The target is a restriction endonuclease from Cytophagales, or possibly one domain of it. The site is a stretch of helix and the loop leading into it, and the binder is a helical minibinder of 64 residues.

Target sequence: MTNKEAYKLISVLMDIQASAGTKLEHAKNQTLKNASAFIEAYNDKLEDLNIDYCSTDDKGNIIRTAQGHYLFTKDNQRALSKELKKFMDSDVIVPFEIVSTGDKKGLSEPLVEYLAQAGFVRERLRVV

Starting binder: SNISDDFFEAAGELTSDDELYDLIDAFDIPDEDLLDVFEELEERYGADAVFDRFPEFYLIYNRR

Predicted complex (target, then binder):
């Protein structure tokens, strides 16, 4: 799975509204706990790339906007976009352990289909 | 910032970071206005559309 795919799963799990005490809540919370090292490494890589490409003043200080964003030249921001794409498309072998669940209560069908494909939701077998 | 409406209308037809940077160059958008480009794209088209079309440009300003 790519870094982009791994972080997307984390973002989707964070957005799940699981009722307290459910198997869904347990699986979500344990999977996100298992993902903490990946999240830290992912965010550290994005920060390192920003620092590598951002503009500095005459004294070497990092320039930030009033909103706190890094400032870039157009050429450097384009180069940063290319490096971000390379990182996001890079494969990560087993980024974190997914704790699966058969509990899909309150999840939409498109979300269940995605989570089943990701290995978070176990589809029940139907008896013909 | 005084970025042209024509820029943002043209950007609405694009689907990649490279195309967006080509348009930025064509309109001679200054470096200091790049954040304004992002904010106006997000306001006009929504965060999800900006991420779908310009994912790496989006990631410079937000996490996904």
């Amino acid at each position: 799975m790519t870094n982009k795919e791994a972080y997307k799963l984390i973002s989707v799990l964070m957005d799940i509204q699981a009722s307290a005490g459910t198997k869904l809540e347990h699986a979500k919370n344990q999977t996100l706990k298992n993902a903490s090292a990946f999240i830290e490494a992912y965010n550290d890589k994005l920060e390192d790339l920003n620092i590598d490409y951002c503009s500095t003043d005459d004294k070497g200080n990092i320039i930030r906007t009033a909103q706190g964003h890094y400032l870039f030249t157009k050429d450097n921001q384009r180069a940063l976009s290319k490096e971000l794409k390379k990182f996001m498309d890079s494969d990560v072998i087993v980024p974190f352990e997914i704790v699966s669940t058969g509990d899909k209560k309150g999840l939409s069908e498109p979300l269940v289909e995605y989570l089943a494909q990701a290995g978070f939701v176990r589809e029940r077998l139907r008896v013909v | 910032s005084n970025i042209s409406d024509d820029f943002f209308e043209a950007a609405g037809e694009l689907t990649s970071d490279d195309e967006l940077y080509d348009l930025i160059d064509a309109f001679d958008i200054p470096d200091e206005d790049l954040l304004d480009v992002f904010e106006e794209l997000e306001e006009r088209y929504g965060a999800d559309a900006v991420f779908d079309r310009f994912p790496e440009f989006y990631l410079i300003y937000n996490r996904r």

All structures and binding effects here are computed, not measured, and may be mistaken.

At the start, the binder's second helix faces the target's K74, Q77, R78 and S81. Its third helix lies along the target loop around Q67 and T73, and its fifth reaches toward the target's L80, L84 and M88. This design is the current lead until a mutant improves on it.

L34I with E56I leaves a much weaker binder, as predicted. Binder L34 packs against the target's K74 and Q77, whereas I34 only grazes K74. Binder E56 lies along the target's S81, L84 and K85, but I56 meets L80 and S81. The pose shifts, and binder Y21 loses hydrogen bonds. Isoleucine branches close to the backbone and may fit poorly at either position.

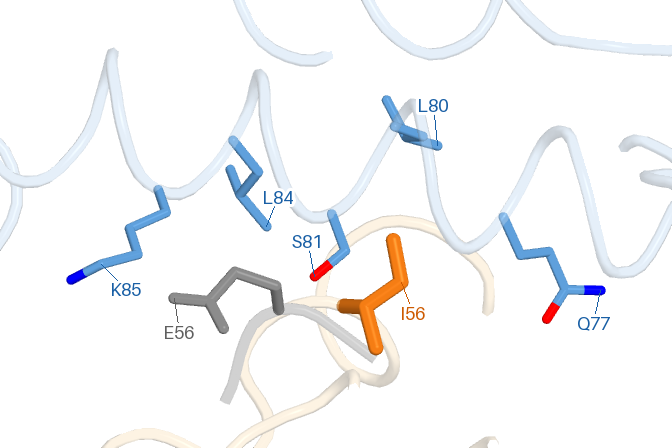
E56I beside target Q77, L80, S81, L84 and K85, with the old side chain gray, the new one orange and target residues blue. Here and below, any dashes link polar atoms that lie close in one sampled model; the description keeps to bonds found in a majority of the models.

D31M with L34M tightens the binder's predicted hold on the target. Binder D31 touches the target's T73 and hydrogen-bonds to the backbone of K74, while M31 spreads across F72, T73, K74 and Q77. M34 merely brushes Q77, and binder D25 gains a salt bridge to target K74. The long, flexible, nonpolar side chain at 31 plausibly outweighs several lost hydrogen bonds, though neither change is tested alone. This mutant becomes the current lead.

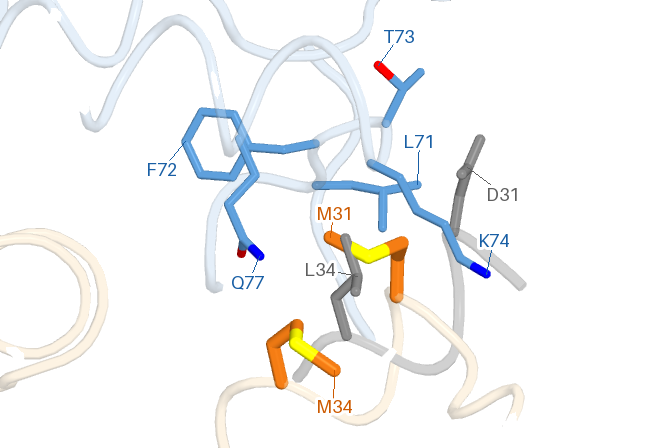
D31M and L34M beside target L71, F72, T73, K74 and Q77.

For predicted binding, D36H with F51L is beneficial. Binder D36 gives up a hydrogen bond to target Q67, and binder F51 its packing on target K4 and Y7. Neither replacement makes a lasting contact, although binder L59 now reaches target L84. The contacts do not readily explain the gain. Both changes join the current lead.

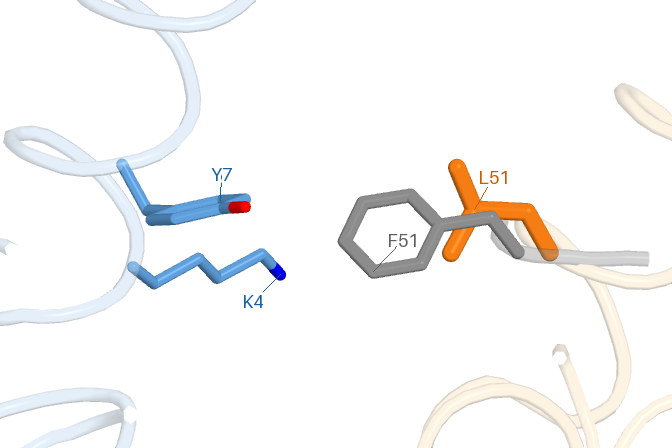
F51L with target K4 and Y7.

My read on L35F with Y61S is a probable large loss in modelled affinity. Binder residue 35 moves from target Q67 to H69. Binder Y61 packs on the target's H69 and Q77 and hydrogen-bonds to Q77, but the small serine hardly reaches H69. Binder I60 also loses its backbone hydrogen bond to H69. Removing the ring may leave this part of the interface unsupported, so the current lead stays.

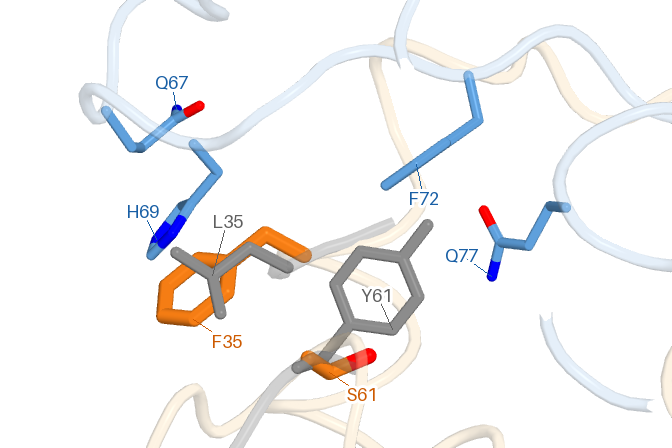
Y61S and L35F among target Q67, H69, F72 and Q77.

With M31D and M34Y introduced, predicted affinity falls sharply. Back as aspartate, binder residue 31 touches the target's L71 and F72 but leaves T73, K74 and Q77, while Y34 settles against K74. Salt bridges from binder D25 to target R78 and binder D28 to target K74 disappear. This fits a role for methionine at 31, but the bulky tyrosine could also be disturbing the neighbouring charges.

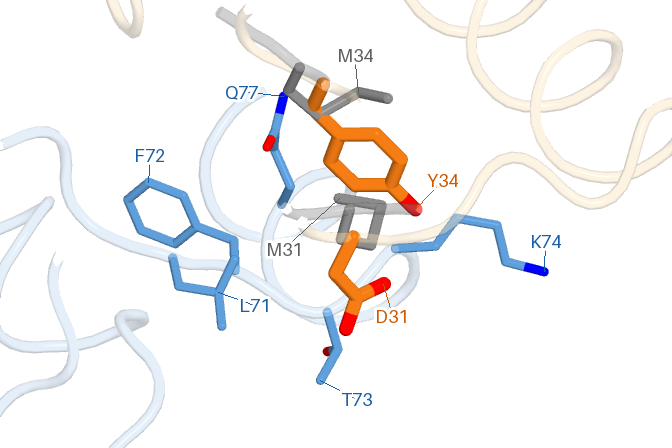
M31D and M34Y beside target L71, F72, T73, K74 and Q77.

E32L with E56D gives a binder predicted to be far weaker. Binder residue 32 rests on target L71 either way. D56 hydrogen-bonds to target S81 but no longer reaches L84 or K85, and binder I60 and Y61 lose contacts with target H69. Aspartate keeps the charge while dropping a methylene, which suggests that length matters at 56.

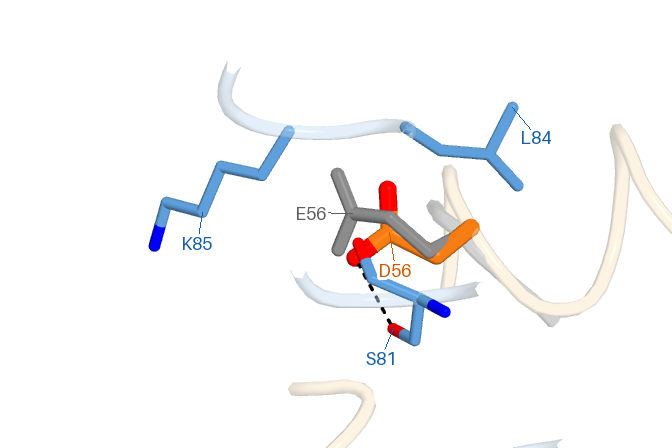
E56D with target S81, L84 and K85.

D17N with E56I loosens the predicted hold relative to the current lead. Binder N17 sits more fully against target S81 than the aspartate does. I56 again abandons the target's L84 and K85, this time for Q77, L80 and S81. The pose shifts, breaking the salt bridge from binder D28 to target K74. Both mutants carrying I56 move the binder, which casts suspicion on that shared change.

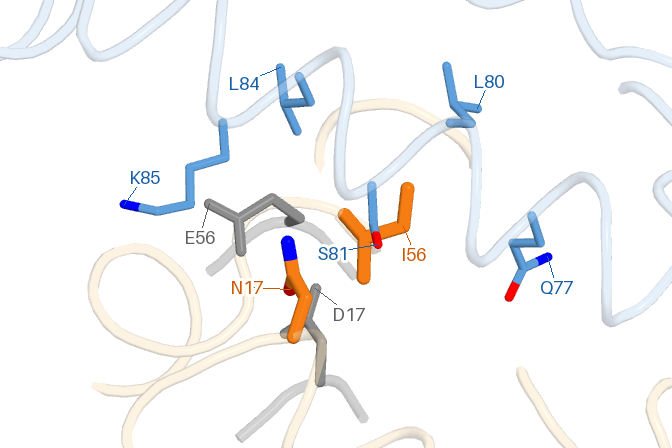
E56I and D17N near target Q77, L80, S81, L84 and K85.

E32D with Y61F is very harmful to predicted binding. No reliable pose emerges, so the new contacts are unknown. In the current lead, binder E32 packs on target L71 and binder Y61 hydrogen-bonds to target Q77. Phenylalanine lacks the hydroxyl and aspartate has less reach, and either could matter.

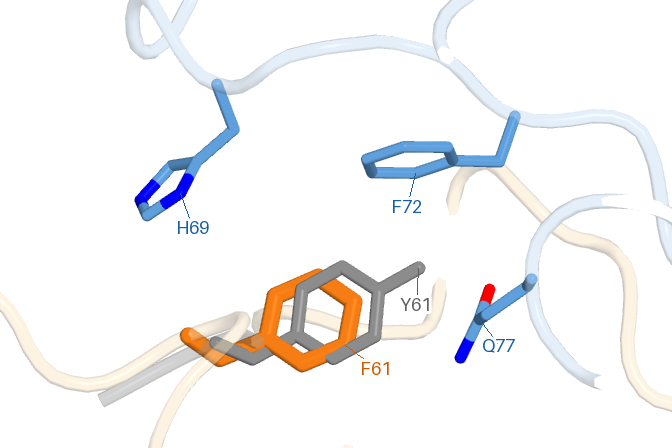
Y61F with target H69, F72 and Q77.

I read D22E with M34L as a likely steep drop in computed affinity. Binder D22 forms a salt bridge with target R78, and binder M34 only skims target Q77. The mutant cannot be placed with confidence. Glutamate keeps the charge and leucine restores the starting residue, so the earlier contacts offer little explanation for so large a loss.

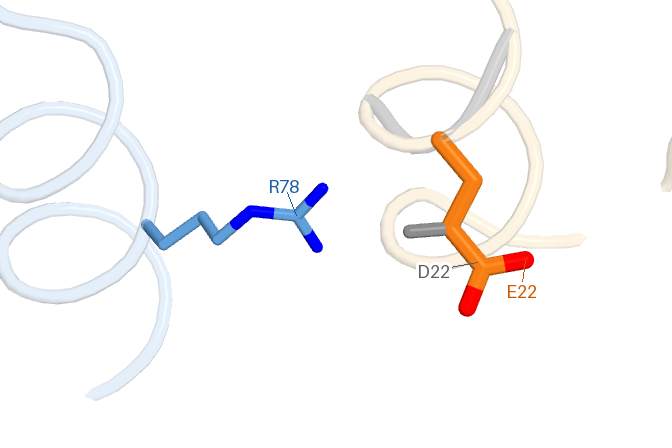
D22E near target R78, with the mutant laid onto the earlier design's pose.

When L59K and R63E go in, predicted affinity drops a long way. Binder L59 lies on the target's L84 and M88, and binder R63 hydrogen-bonds to the backbone of target Q67. The mutant has no dependable pose. Lysine would bring a charge to a nonpolar patch, and glutamate cannot donate a hydrogen bond as arginine does, so both are plausible causes.

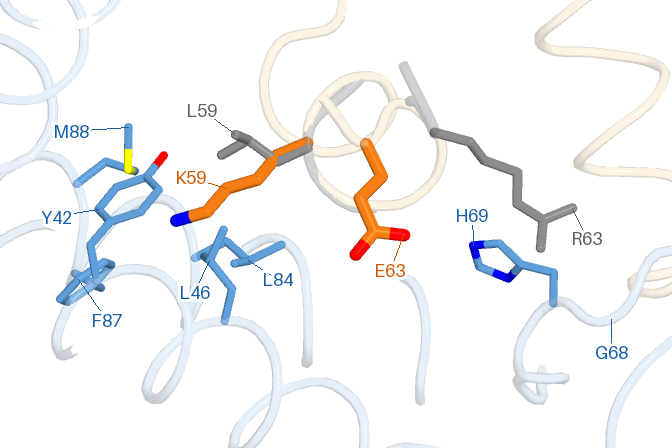
L59K and R63E near target Y42, L46, G68, H69, L84, F87 and M88, with the mutant laid onto the earlier design's pose.

M31P with Y61S leaves a much poorer binder in the prediction. Its placement is uncertain, and it removes two binder side chains that flank target Q77 in the current lead. Proline lacks methionine's reach and can disturb a helix, while serine at 61 has already appeared in one losing mutant.

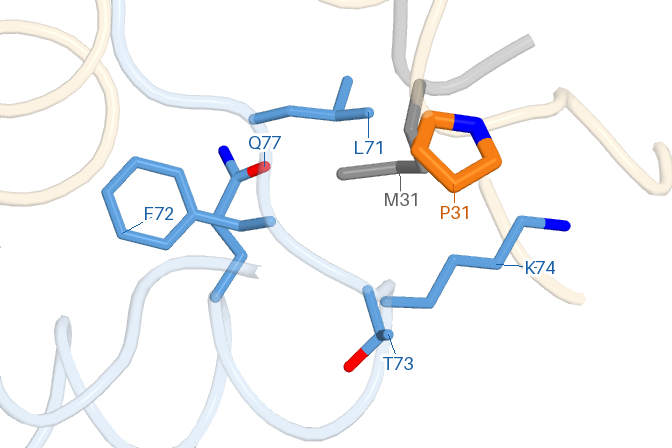
M31P beside target L71, F72, T73, K74 and Q77.

M31F with E32D leaves the modelled grip far looser than the current lead's. There is no trustworthy pose to inspect. A rigid ring may not follow the target's F72 to Q77 surface as methionine does, so nonpolar character alone may not suffice at binder position 31. However, E32D, which shortens the side chain resting on target L71, also occurs in an earlier large loss and could be responsible.

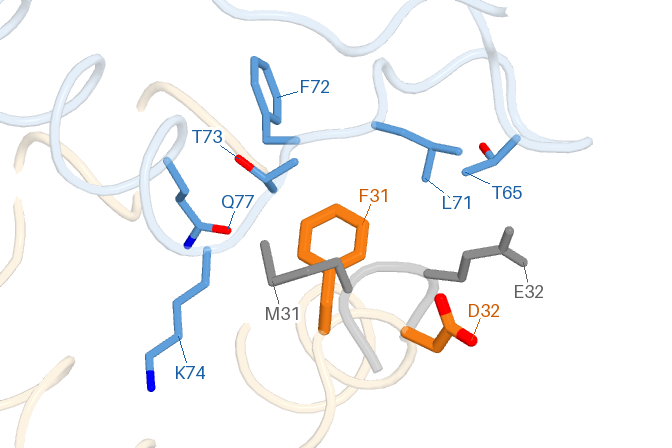
M31F and E32D among target T65, L71, F72, T73, K74 and Q77.

Y21S with L59F is detrimental to predicted binding. Binder Y21 covers the target's Q77, R78 and S81 and hydrogen-bonds to S81. Serine keeps only the contact with R78, including a hydrogen bond from the binder's backbone. F59 retains target M88 but trades L84 for Y7. Reduced packing along the target helix, from either change, probably accounts for the loss.

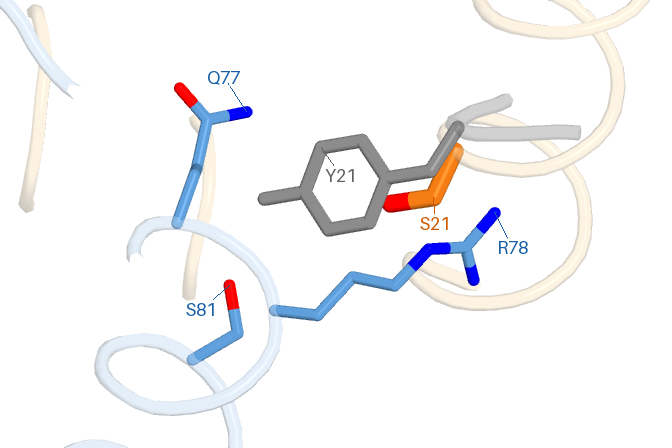
Y21S with target Q77, R78 and S81.

For D22K with D28N, my reading is a probable loss in predicted affinity. The salt bridges from binder D22 to target R78 and binder D28 to target K74 both go. K22 scarcely meets R78, and N28 finds no stable partner. Reversing one negative charge and neutralizing another would be expected to suit this basic face poorly.

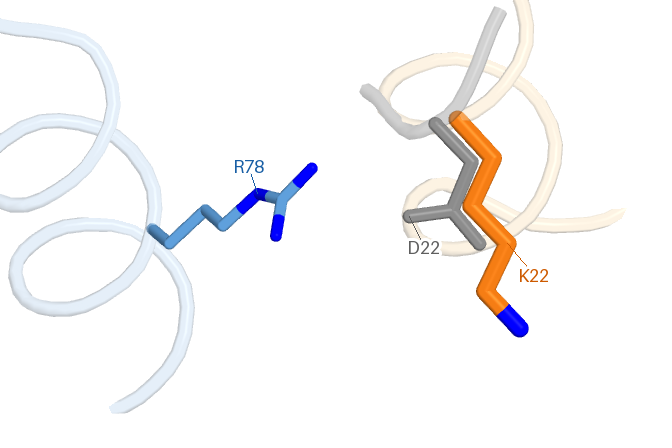
D22K with target R78.

With D22K and E56K in place, computed affinity falls heavily. No convincing pose is found. In the current lead, these binder positions sit by the target's R78 and K85 respectively, so each lysine would face a like charge. Repulsion is a reasonable inference, although the uncharged and acidic replacements tried at 56, and glutamate at 22, also occur in losing mutants.

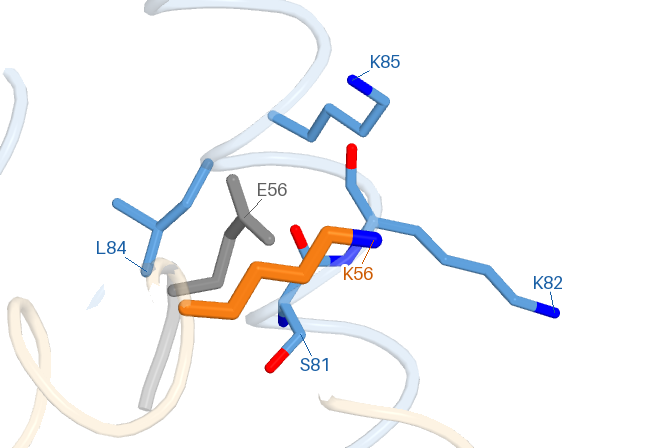
E56K near target S81, K82, L84 and K85, with the mutant laid onto the earlier design's pose.

Y21F with D25E leaves a binder predicted to be about equally good. Binder F21 still packs on the target's Q77, R78 and S81, though without the hydrogen bonds. Binder E25 keeps the salt bridge to target R78 and loses the one to K74. Set beside Y21S, this suggests that the ring at 21 matters more than its hydroxyl. The current lead is retained.

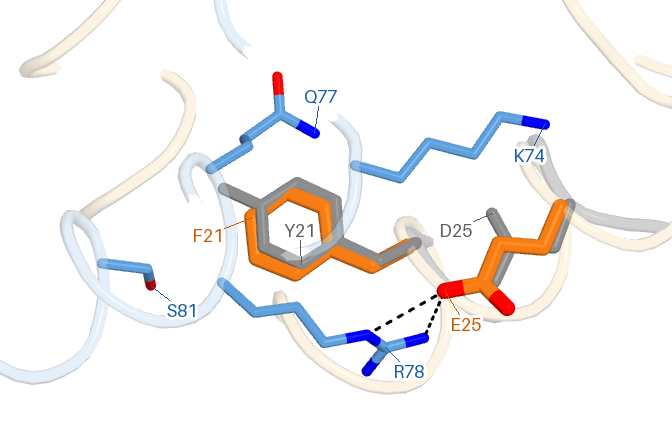
Y21F and D25E beside target K74, Q77, R78 and S81.

The best design overall carries D31M, L34M, D36H and F51L. It is predicted to bind better than the starting design, with a confidently modelled interface.

Final binder: SNISDDFFEAAGELTSDDELYDLIDAFDIPMEDMLHVFEELEERYGADAVLDRFPEFYLIYNRR

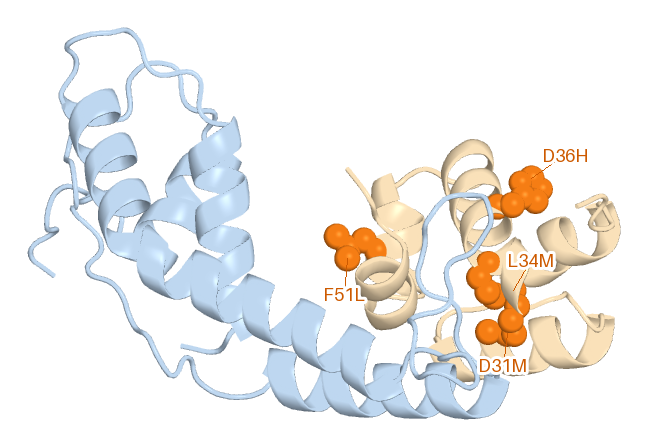
The whole final complex, with the target pale blue, the binder pale orange and side chains that differ from the start as orange spheres.

The predictions favor a binder that meets the target's K74 and R78 with acidic side chains, here D18, D22, D25 and D28, with glutamate apparently tolerated at 25. Beside these, they favor an aromatic ring at binder position 21, lying over the target's Q77, R78 and S81. Along the target loop, the preferred arrangement has flexible methionine at 31 across F72 to Q77, glutamate at 32 on L71, and tyrosine at 61 against H69 and Q77, with binder R63 bonding to the backbone of Q67. Further along the target helix, it has glutamate at 56 spanning S81 to K85, and aliphatic residues at 59 and 60 covering the nonpolar patch of F72, L80, L84 and M88. Direct contacts from binder positions 36 and 51 appear dispensable.

The predictions argue against lysine facing the target's basic residues or its nonpolar patch, serine in place of either interface tyrosine, and short, branched or rigid substitutes at 31, 32 and 56. Even charge-preserving swaps at 22, 32 and 56 appear in large losses. Because every mutant pairs two changes, each preference for a single position remains an inference.